Researcher: The target is adenosylmethionine-8-amino-7-oxononanoate aminotransferase from Bacillota, possibly a single domain of it: MANHKVFDAFYSDDDRLALMHGPTFMGNPLACAVALKGIEIFEREDYMSKIRHIEQVSRGEMEAFTDPRIKEVRIMGGCVCVEVHDSRDLEGFQQFAYERGVFSRPFLNYMYSMVPYVISDEELIKIFDVMKEWFREK

The starting design is a 92-residue minibinder: GVDPIYLILGEFLREQLENSGMSPEEAFEAIRYFLPPGAEVVERKVEELSPDTLRLDLYYRLPNDPNRLRQLIYVFRRDGNRIEVDVEEHHH

Folding the sequences together gives this model.
């Protein structure tokens, strides 16, 4: 008999309501819920072309972005990761982004976005504009 | 070492586990979306190591390196109200 107690926290009725309330511009529960709906179609060409398109837009906006505080920009699928040399250069970014309609919480030396495959180009560029604006104001 | 993308994904998964919930199937889909484009998932495994510890294995190959089977491992451990996550990458 399978025992999944660690994952039982994933199946509360409250957690389903949270998934419906959290979808704006970052890796979030909505992205995971949409991914589950897409399991049957994950292997379809149009599904993969959406991920390739998101990566292409991300590279066009972020791949060449530089600043003395940035060590490296990594881009893979729906994820963009800006690694800084000193995590103190990311202090305040979460609030700065939130005030501009973007949810992004730094982790260690990483400022990042994880986006759902259904994101629009306009929403995607807004996230990247906010990430770049952080370095311009500092 | 582990690619920072997979550390960041681990933090996302840990946070979802603590705050909102996530099935093993949802966790695998999140992992799959952030593999390099063209990655071919070969096998997914769920293993309960203890009542408080769950292990997810994802085996995959890349089209530009088809002879190397890659393995991504996430281990989630419940410690009170918190979830801890560890991630490992292996090649075979």
């Amino acid at each position: 008999m399978a025992n999944h107690k660690v994952f039982d926290a994933f199946y509360s009725d409250d957690d389903r309501l949270a998934l419906m309330h959290g979808p704006t511009f970052m890796g979030n529960p909505l992205a995971c819920a949409v991914a589950l709906k897409g399991i049957e179609i994950f292997e379809r060409e149009d599904y993969m072309s959406k991920i390739r398109h998101i990566e292409q837009v991300s590279r066009g906006e972020m791949e060449a972005f530089t600043d003395p505080r940035i060590k490296e920009v990594r881009i893979m699928g729906g994820c963009v990761c800006v690694e800084v040399h000193d995590s103190r250069d990311l202090e305040g970014f979460q609030q700065f982004a939130y005030e501009r309609g973007v949810f992004s919480r730094p982790f260690l030396n990483y400022m990042y976005s994880m986006v759902p495959y259904v994101i629009s180009d306009e929403e995607l560029i807004k996230i990247f504009d906010v990430m770049k604006e952080w370095f311009r104001e500092k | 070492g582990v690619d920072p993308i997979y550390l960041i994904l681990g933090e996302f998964l840990r946070e979802q586990l603590e705050n909102s919930g996530m099935s093993p199937e949802e966790a695998f889909e999140a992992i799959r979306y952030f593999l390099p484009p063209g990655a071919e998932v070969v096998e997914r495994k769920v293993e309960e190591l203890s009542p408080d510890t769950l292990r997810l294995d994802l085996y995959y190959r890349l089209p530009n390196d088809p002879n190397r089977l890659r393995q991504l491992i996430y281990v989630f451990r419940r410690d009170g109200n918190r979830i801890e996550v560890d991630v490992e990458e292996h090649h075979h």

How does it sit?

Modeller: Every structure and outcome here is a model's prediction, plausible but unverified by experiment. On the binder's first helix, Pro4 lies against target Arg74 and Tyr110, Ile5 against Met76 and Cys79, and Ile8 against Cys81, Tyr110, Tyr112 and Met114. Binder Phe12 meets target Met114, and binder Glu15 forms a salt bridge with target Arg105. From the binder's second helix, Tyr33 reaches target Tyr47, and Phe34 reaches Cys79 and Met114.

Researcher: Does methionine in place of Glu25, with threonine in place of Ile83, impair the binder's hold on the target?

Modeller: No, predicted binding is about the same. Binder Glu25 has no stable target partner, and Ile83 only grazes target Val6. The variant's pose is uncertain, and the starting design remains the baseline.

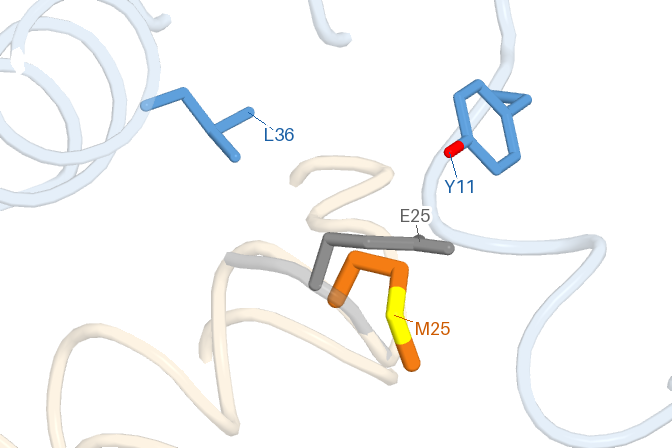
Methionine (orange) in place of Glu25 (gray), overlaid on the earlier pose, with target Tyr11 and Leu36 in blue. Here and below, any dashes link polar atoms that lie close in one sampled model; only those that persist from model to model count as bonds in the text.

Researcher: Is serine in place of Pro4, with aspartate in place of Glu25, predicted to strengthen or weaken binding?

Modeller: Predicted to weaken it. No reliable pose emerges. Serine may lose the proline ring's fit against target Arg74 and Tyr110, though the aspartate could also contribute.

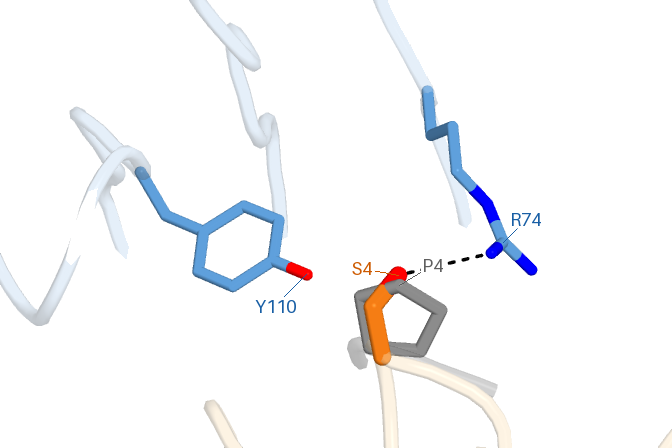
Serine in place of Pro4, with target Arg74 and Tyr110.

Researcher: Weaker or stronger: the binder with leucine in place of Phe12 and tryptophan in place of Phe34?

Modeller: Much stronger in the prediction, and this becomes the baseline. Both positions keep their target partners and add Pro29; binder Leu12 also reaches target Leu30, and Trp34 reaches target Gly78 and Val115. The pose moves, bringing binder Leu13, Gln16 and Met22 onto target Leu30, while binder Ile8 leaves target Met114 and binder Pro37 leaves target Glu55. Broader nonpolar burial is a likely reason, but neither mutation can be credited alone.

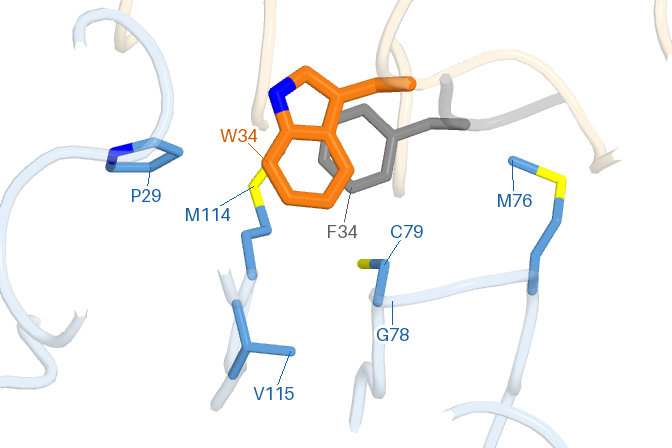
Tryptophan in place of Phe34, with target Pro29, Gly78, Cys79, Met114 and Val115.

Researcher: Does asparagine in place of Asp3, with leucine in place of Ala27, disrupt association?

Modeller: No, association is predicted to improve, and both join the baseline. Binder loop residue 3 trades a salt bridge with target Arg74 for light contact with Arg74 and Met76, while position 27 has no lasting contact either way. Salt bridges from binder Glu25 and Glu26 to target Lys37 and Arg16 disappear, as does a possible repulsion between binder Glu29 and target Glu40. These contacts don't readily explain the gain.

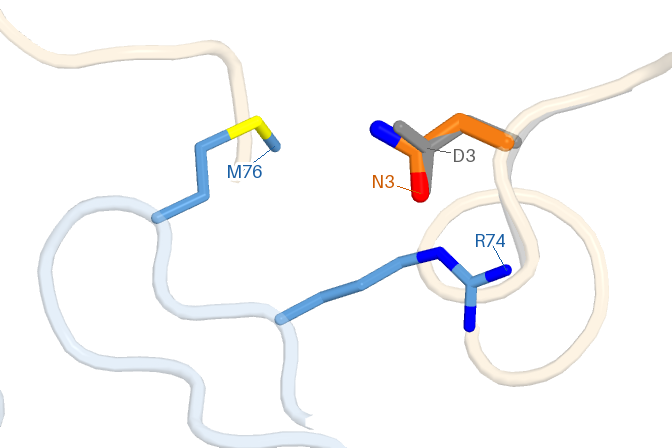
Asparagine in place of Asp3, with target Arg74 and Met76.

Researcher: With arginine in place of Leu13 and leucine in place of Glu26, what would you anticipate?

Modeller: A steep decline in predicted binding, with no dependable pose. In the baseline, binder Leu13 rests on target Leu30, and Glu26 skims target Val34 and Lys37. A charge beside that nonpolar Leu30 could be costly.

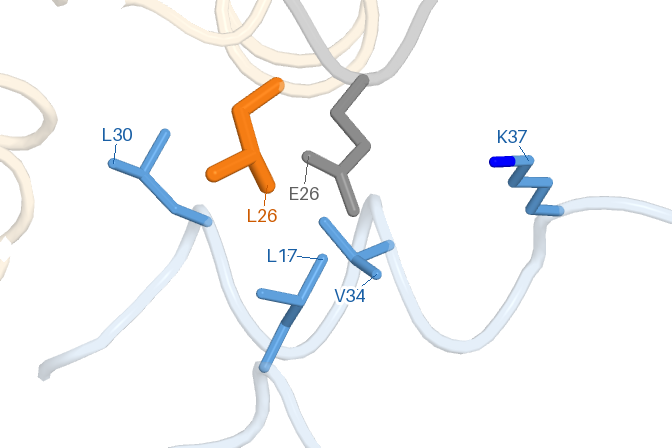
Leucine in place of Glu26, overlaid on the earlier pose, with target Leu17, Leu30, Val34 and Lys37.

Researcher: Does valine in place of Ile5, with isoleucine in place of Leu7, impair binding?

Modeller: Yes, modelled binding is impaired. Binder position 5 still meets target Met76 and Cys79, and position 7 still brushes target Phe107 and Tyr110. The smaller valine may fill its space less well, but the unchanged partners leave the cause open.

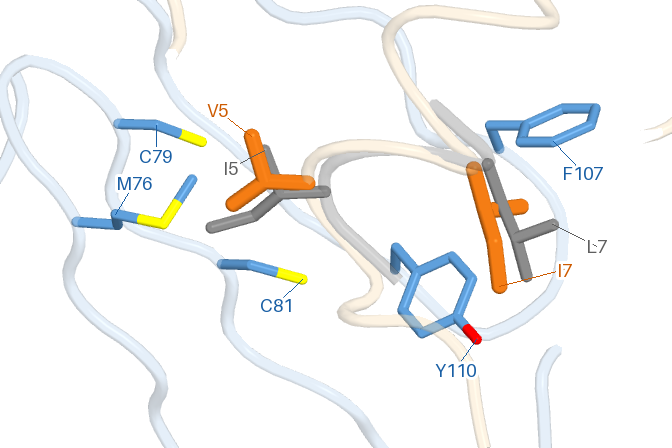
Valine in place of Ile5 and isoleucine in place of Leu7, with target Met76, Cys79, Phe107 and Tyr110.

Researcher: Should proline in place of Ser20, with threonine in place of Ile83, strengthen or weaken binding?

Modeller: It is predicted to weaken it. Binder loop position 20 loses faint contact with target Phe10 and Tyr11, and strand position 83 has no regular partner before or after. Proline might constrain the loop unfavorably; the contacts explain little.

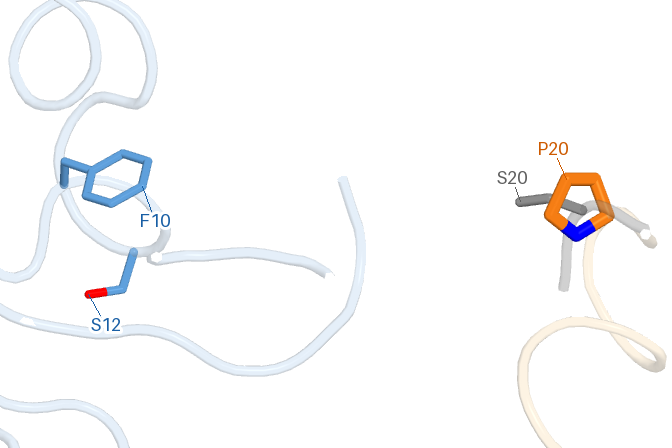
Proline in place of Ser20, with target Phe10 and Ser12.

Researcher: Weaker or stronger: leucine in place of Pro4 and isoleucine in place of Leu35?

Modeller: Much weaker, as computed, and the pose is unresolved. Baseline Pro4 sits against target Arg74 and Tyr110, while Leu35, in a binder loop, only grazes target Met76. Both replacements are nonpolar, so shape or backbone preference may matter at one or both sites.

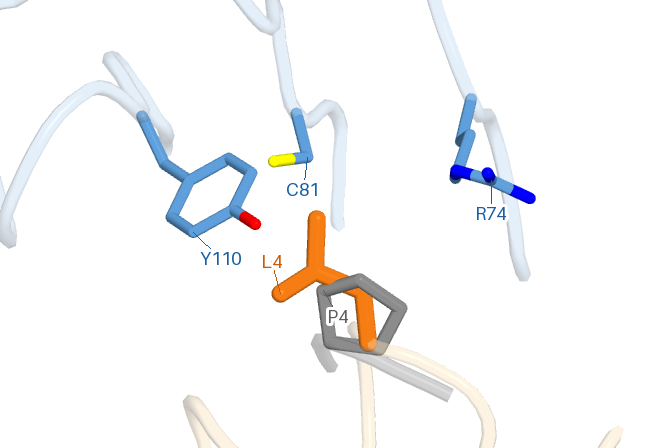
Leucine in place of Pro4, with target Arg74, Cys81 and Tyr110.

Researcher: Does methionine in place of Ile5, with valine in place of Ile8, disrupt association?

Modeller: Yes, severely, in the prediction. Binder Met5 adds target Arg74 and Cys81 to Met76 and Cys79, while binder Val8 keeps target Tyr110 and Tyr112 but loses Cys81. The binder shifts, setting its Leu12 against target Tyr112 and its Trp34 against target Cys79. Extra contacts need not mean a better fit, and the isoleucines may simply match this surface more closely.

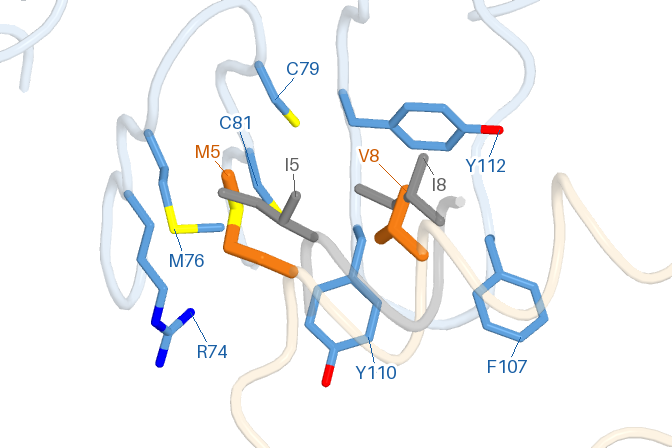
Methionine in place of Ile5 and valine in place of Ile8, with target Arg74, Met76, Cys79, Cys81, Tyr110 and Tyr112.

Researcher: What would you expect from glutamate in place of Pro4 and lysine in place of Glu15?

Modeller: A large drop in predicted binding. The variant cannot be placed reliably. Lysine would put a positive charge where binder Glu15 pairs with target Arg105, and the proline that meets target Arg74 and Tyr110 is gone too. Either could be responsible.

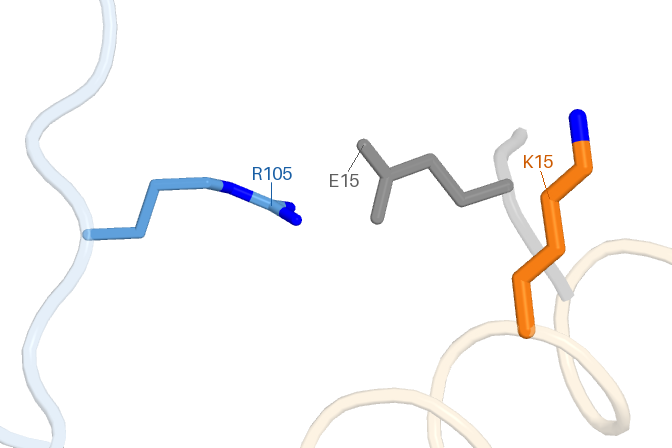
Lysine in place of Glu15, overlaid on the earlier pose, with target Arg105.

Researcher: Does isoleucine in place of Ser20, with valine in place of Leu35, impair binding?

Modeller: Yes, predicted binding is greatly impaired, and no clear pose results. Binder Ser20 only skims target Phe10 and Tyr11, as Leu35 does target Met76, so contacts hardly account for it. Side chains that branch near the backbone might suit these loops poorly.

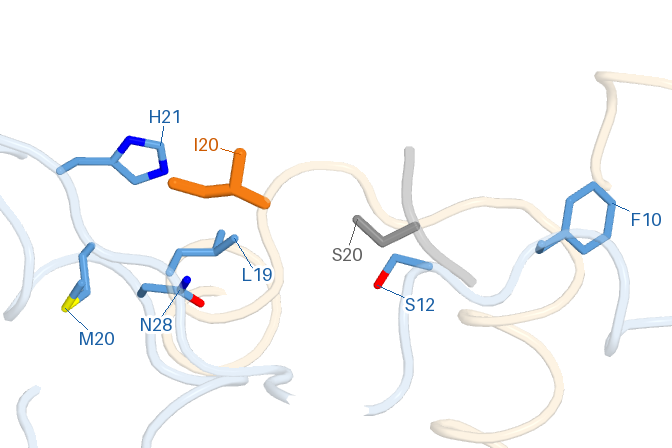
Isoleucine in place of Ser20, overlaid on the earlier pose, with target Phe10, Ser12, Leu19, Met20, His21 and Asn28.

Researcher: Is leucine in place of Glu15, with tyrosine in place of Leu17, predicted to strengthen or weaken binding?

Modeller: Predicted to weaken it. The pose changes, and binder Leu15 merely brushes target Arg105, while binder position 17 has no consistent contact as either residue. The lost salt bridge is a plausible cause, though it isn't isolated.

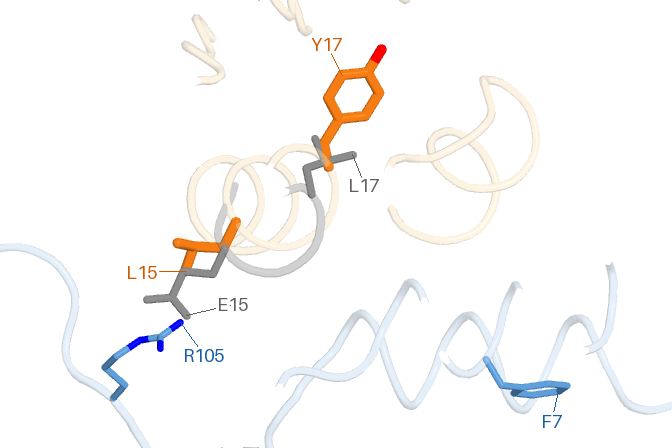
Leucine in place of Glu15 and tyrosine in place of Leu17, with target Phe7 and Arg105.

Researcher: Weaker or stronger: glutamine in place of Asn19 and asparagine in place of Glu29?

Modeller: Stronger, as modelled, and both enter the baseline. Binder position 19, on the first helix, has no persistent partner either way. As the pose adjusts, position 29 on the second helix exchanges a light touch on target Ala33 for equally light ones on Ile39 and Phe42. Such faint contacts don't explain the improvement.

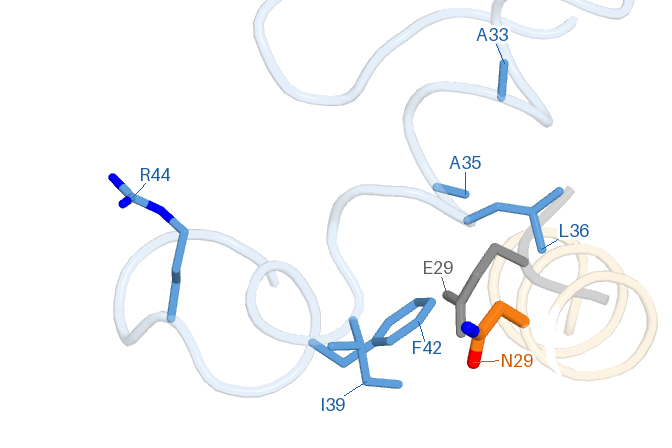
Asparagine in place of Glu29, with target Ala33, Ile39 and Phe42.

Researcher: Does alanine in place of Ile5, with glutamate in place of Arg32, disrupt association?

Modeller: Yes, predicted association suffers badly. Binder Ala5 keeps target Cys79 but loses Met76, and Glu32 gives up the arginine's packing against target Phe42. The binder moves, and its Pro4 gains target Cys81. Thinner packing on both helices probably outweighs that addition.

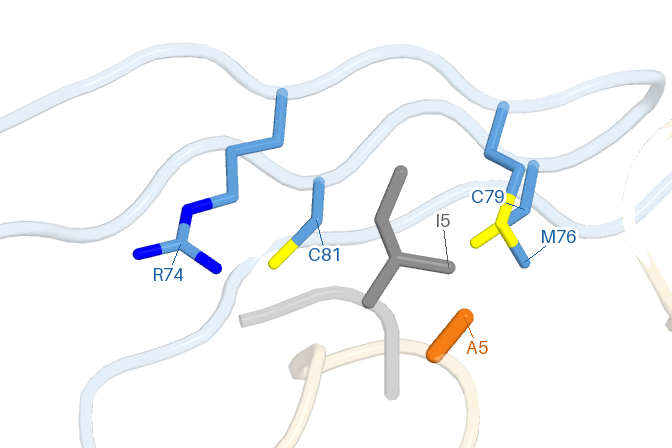
Alanine in place of Ile5, with target Arg74, Met76, Cys79 and Cys81.

Researcher: What outcome would you anticipate for glutamine in place of Pro4 and valine in place of Gly21?

Modeller: A sharp decline in computed binding, without a trustworthy pose. Glutamine may not reproduce proline's fit on target Arg74 and Tyr110. Binder Gly21 just reaches target His4 and Lys5, and its loop may need glycine's flexibility.

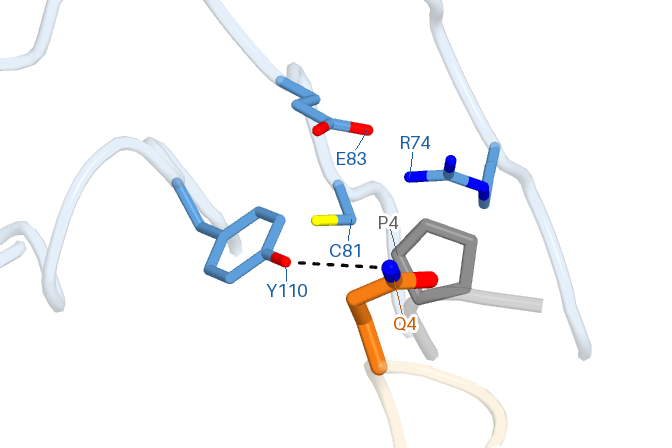
Glutamine in place of Pro4, with target Arg74, Cys81, Glu83 and Tyr110.

Researcher: Does asparagine in place of Leu12, with aspartate in place of Trp34, impair binding?

Modeller: Yes, heavily, according to the prediction, and the pose is uncertain. In the current baseline, binder Leu12 lightly touches target Tyr112, and Trp34 lies against target Met114. Small polar or charged side chains presumably cover this nonpolar surface poorly.

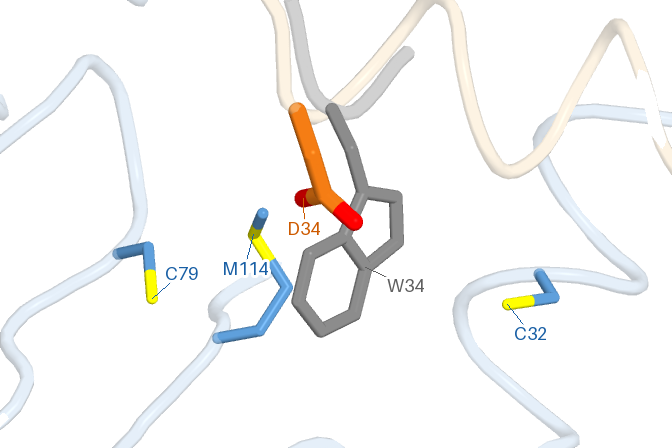
Aspartate in place of Trp34, overlaid on the earlier pose, with target Cys32, Cys79 and Met114.

Researcher: Which design is best overall?

Modeller: The one with asparagine in place of Asp3 and Glu29, leucine in place of Phe12 and Ala27, glutamine in place of Asn19, and tryptophan in place of Phe34. It is predicted to bind far better than the start, with a confidently modelled interface.

Its sequence is: GVNPIYLILGELLREQLEQSGMSPEELFNAIRYWLPPGAEVVERKVEELSPDTLRLDLYYRLPNDPNRLRQLIYVFRRDGNRIEVDVEEHHH

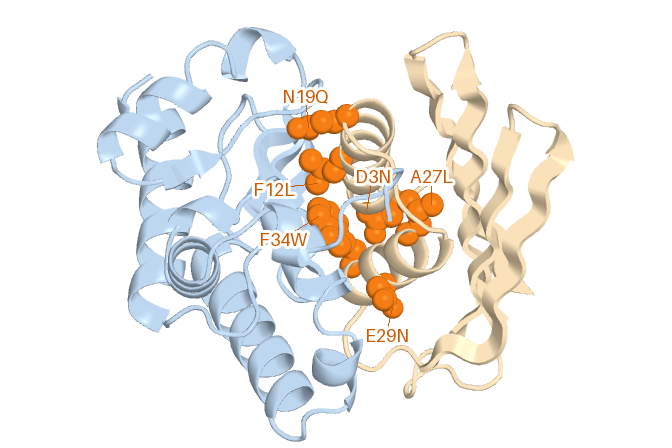
The final complex, with the target pale blue, the binder pale orange and side chains that differ from the start as orange spheres.

Researcher: What does this target want from a binder?

Modeller: The mutations come in pairs, so individual preferences are inferred. On the binder's first helix, the predictions favor proline at 4 against target Arg74 and Tyr110, isoleucine at 5 against Met76 and Cys79, isoleucine at 8 against Cys81, Tyr110 and Tyr112, and glutamate at 15 opposite Arg105. They strongly favor leucine at 12 combined with tryptophan at 34, which covers target Met114.

On the second helix, binder Arg32 and Tyr33 lie against target Phe42, and that tyrosine also meets target Tyr47 and hydrogen bonds to the backbone of Val115 and Tyr117. Binder Tyr6, Glu11, Pro36 and Pro37 add packing, though like Tyr33 they are never varied.

The predictions disfavor designs that replace Pro4, resize Ile5 or Ile8, remove the negative charge at 15, or put polar residues at 12, 13 or 34. They also favor leaving the binder's Ser20, Gly21 and Leu35 alone, however lightly those loop residues touch the target.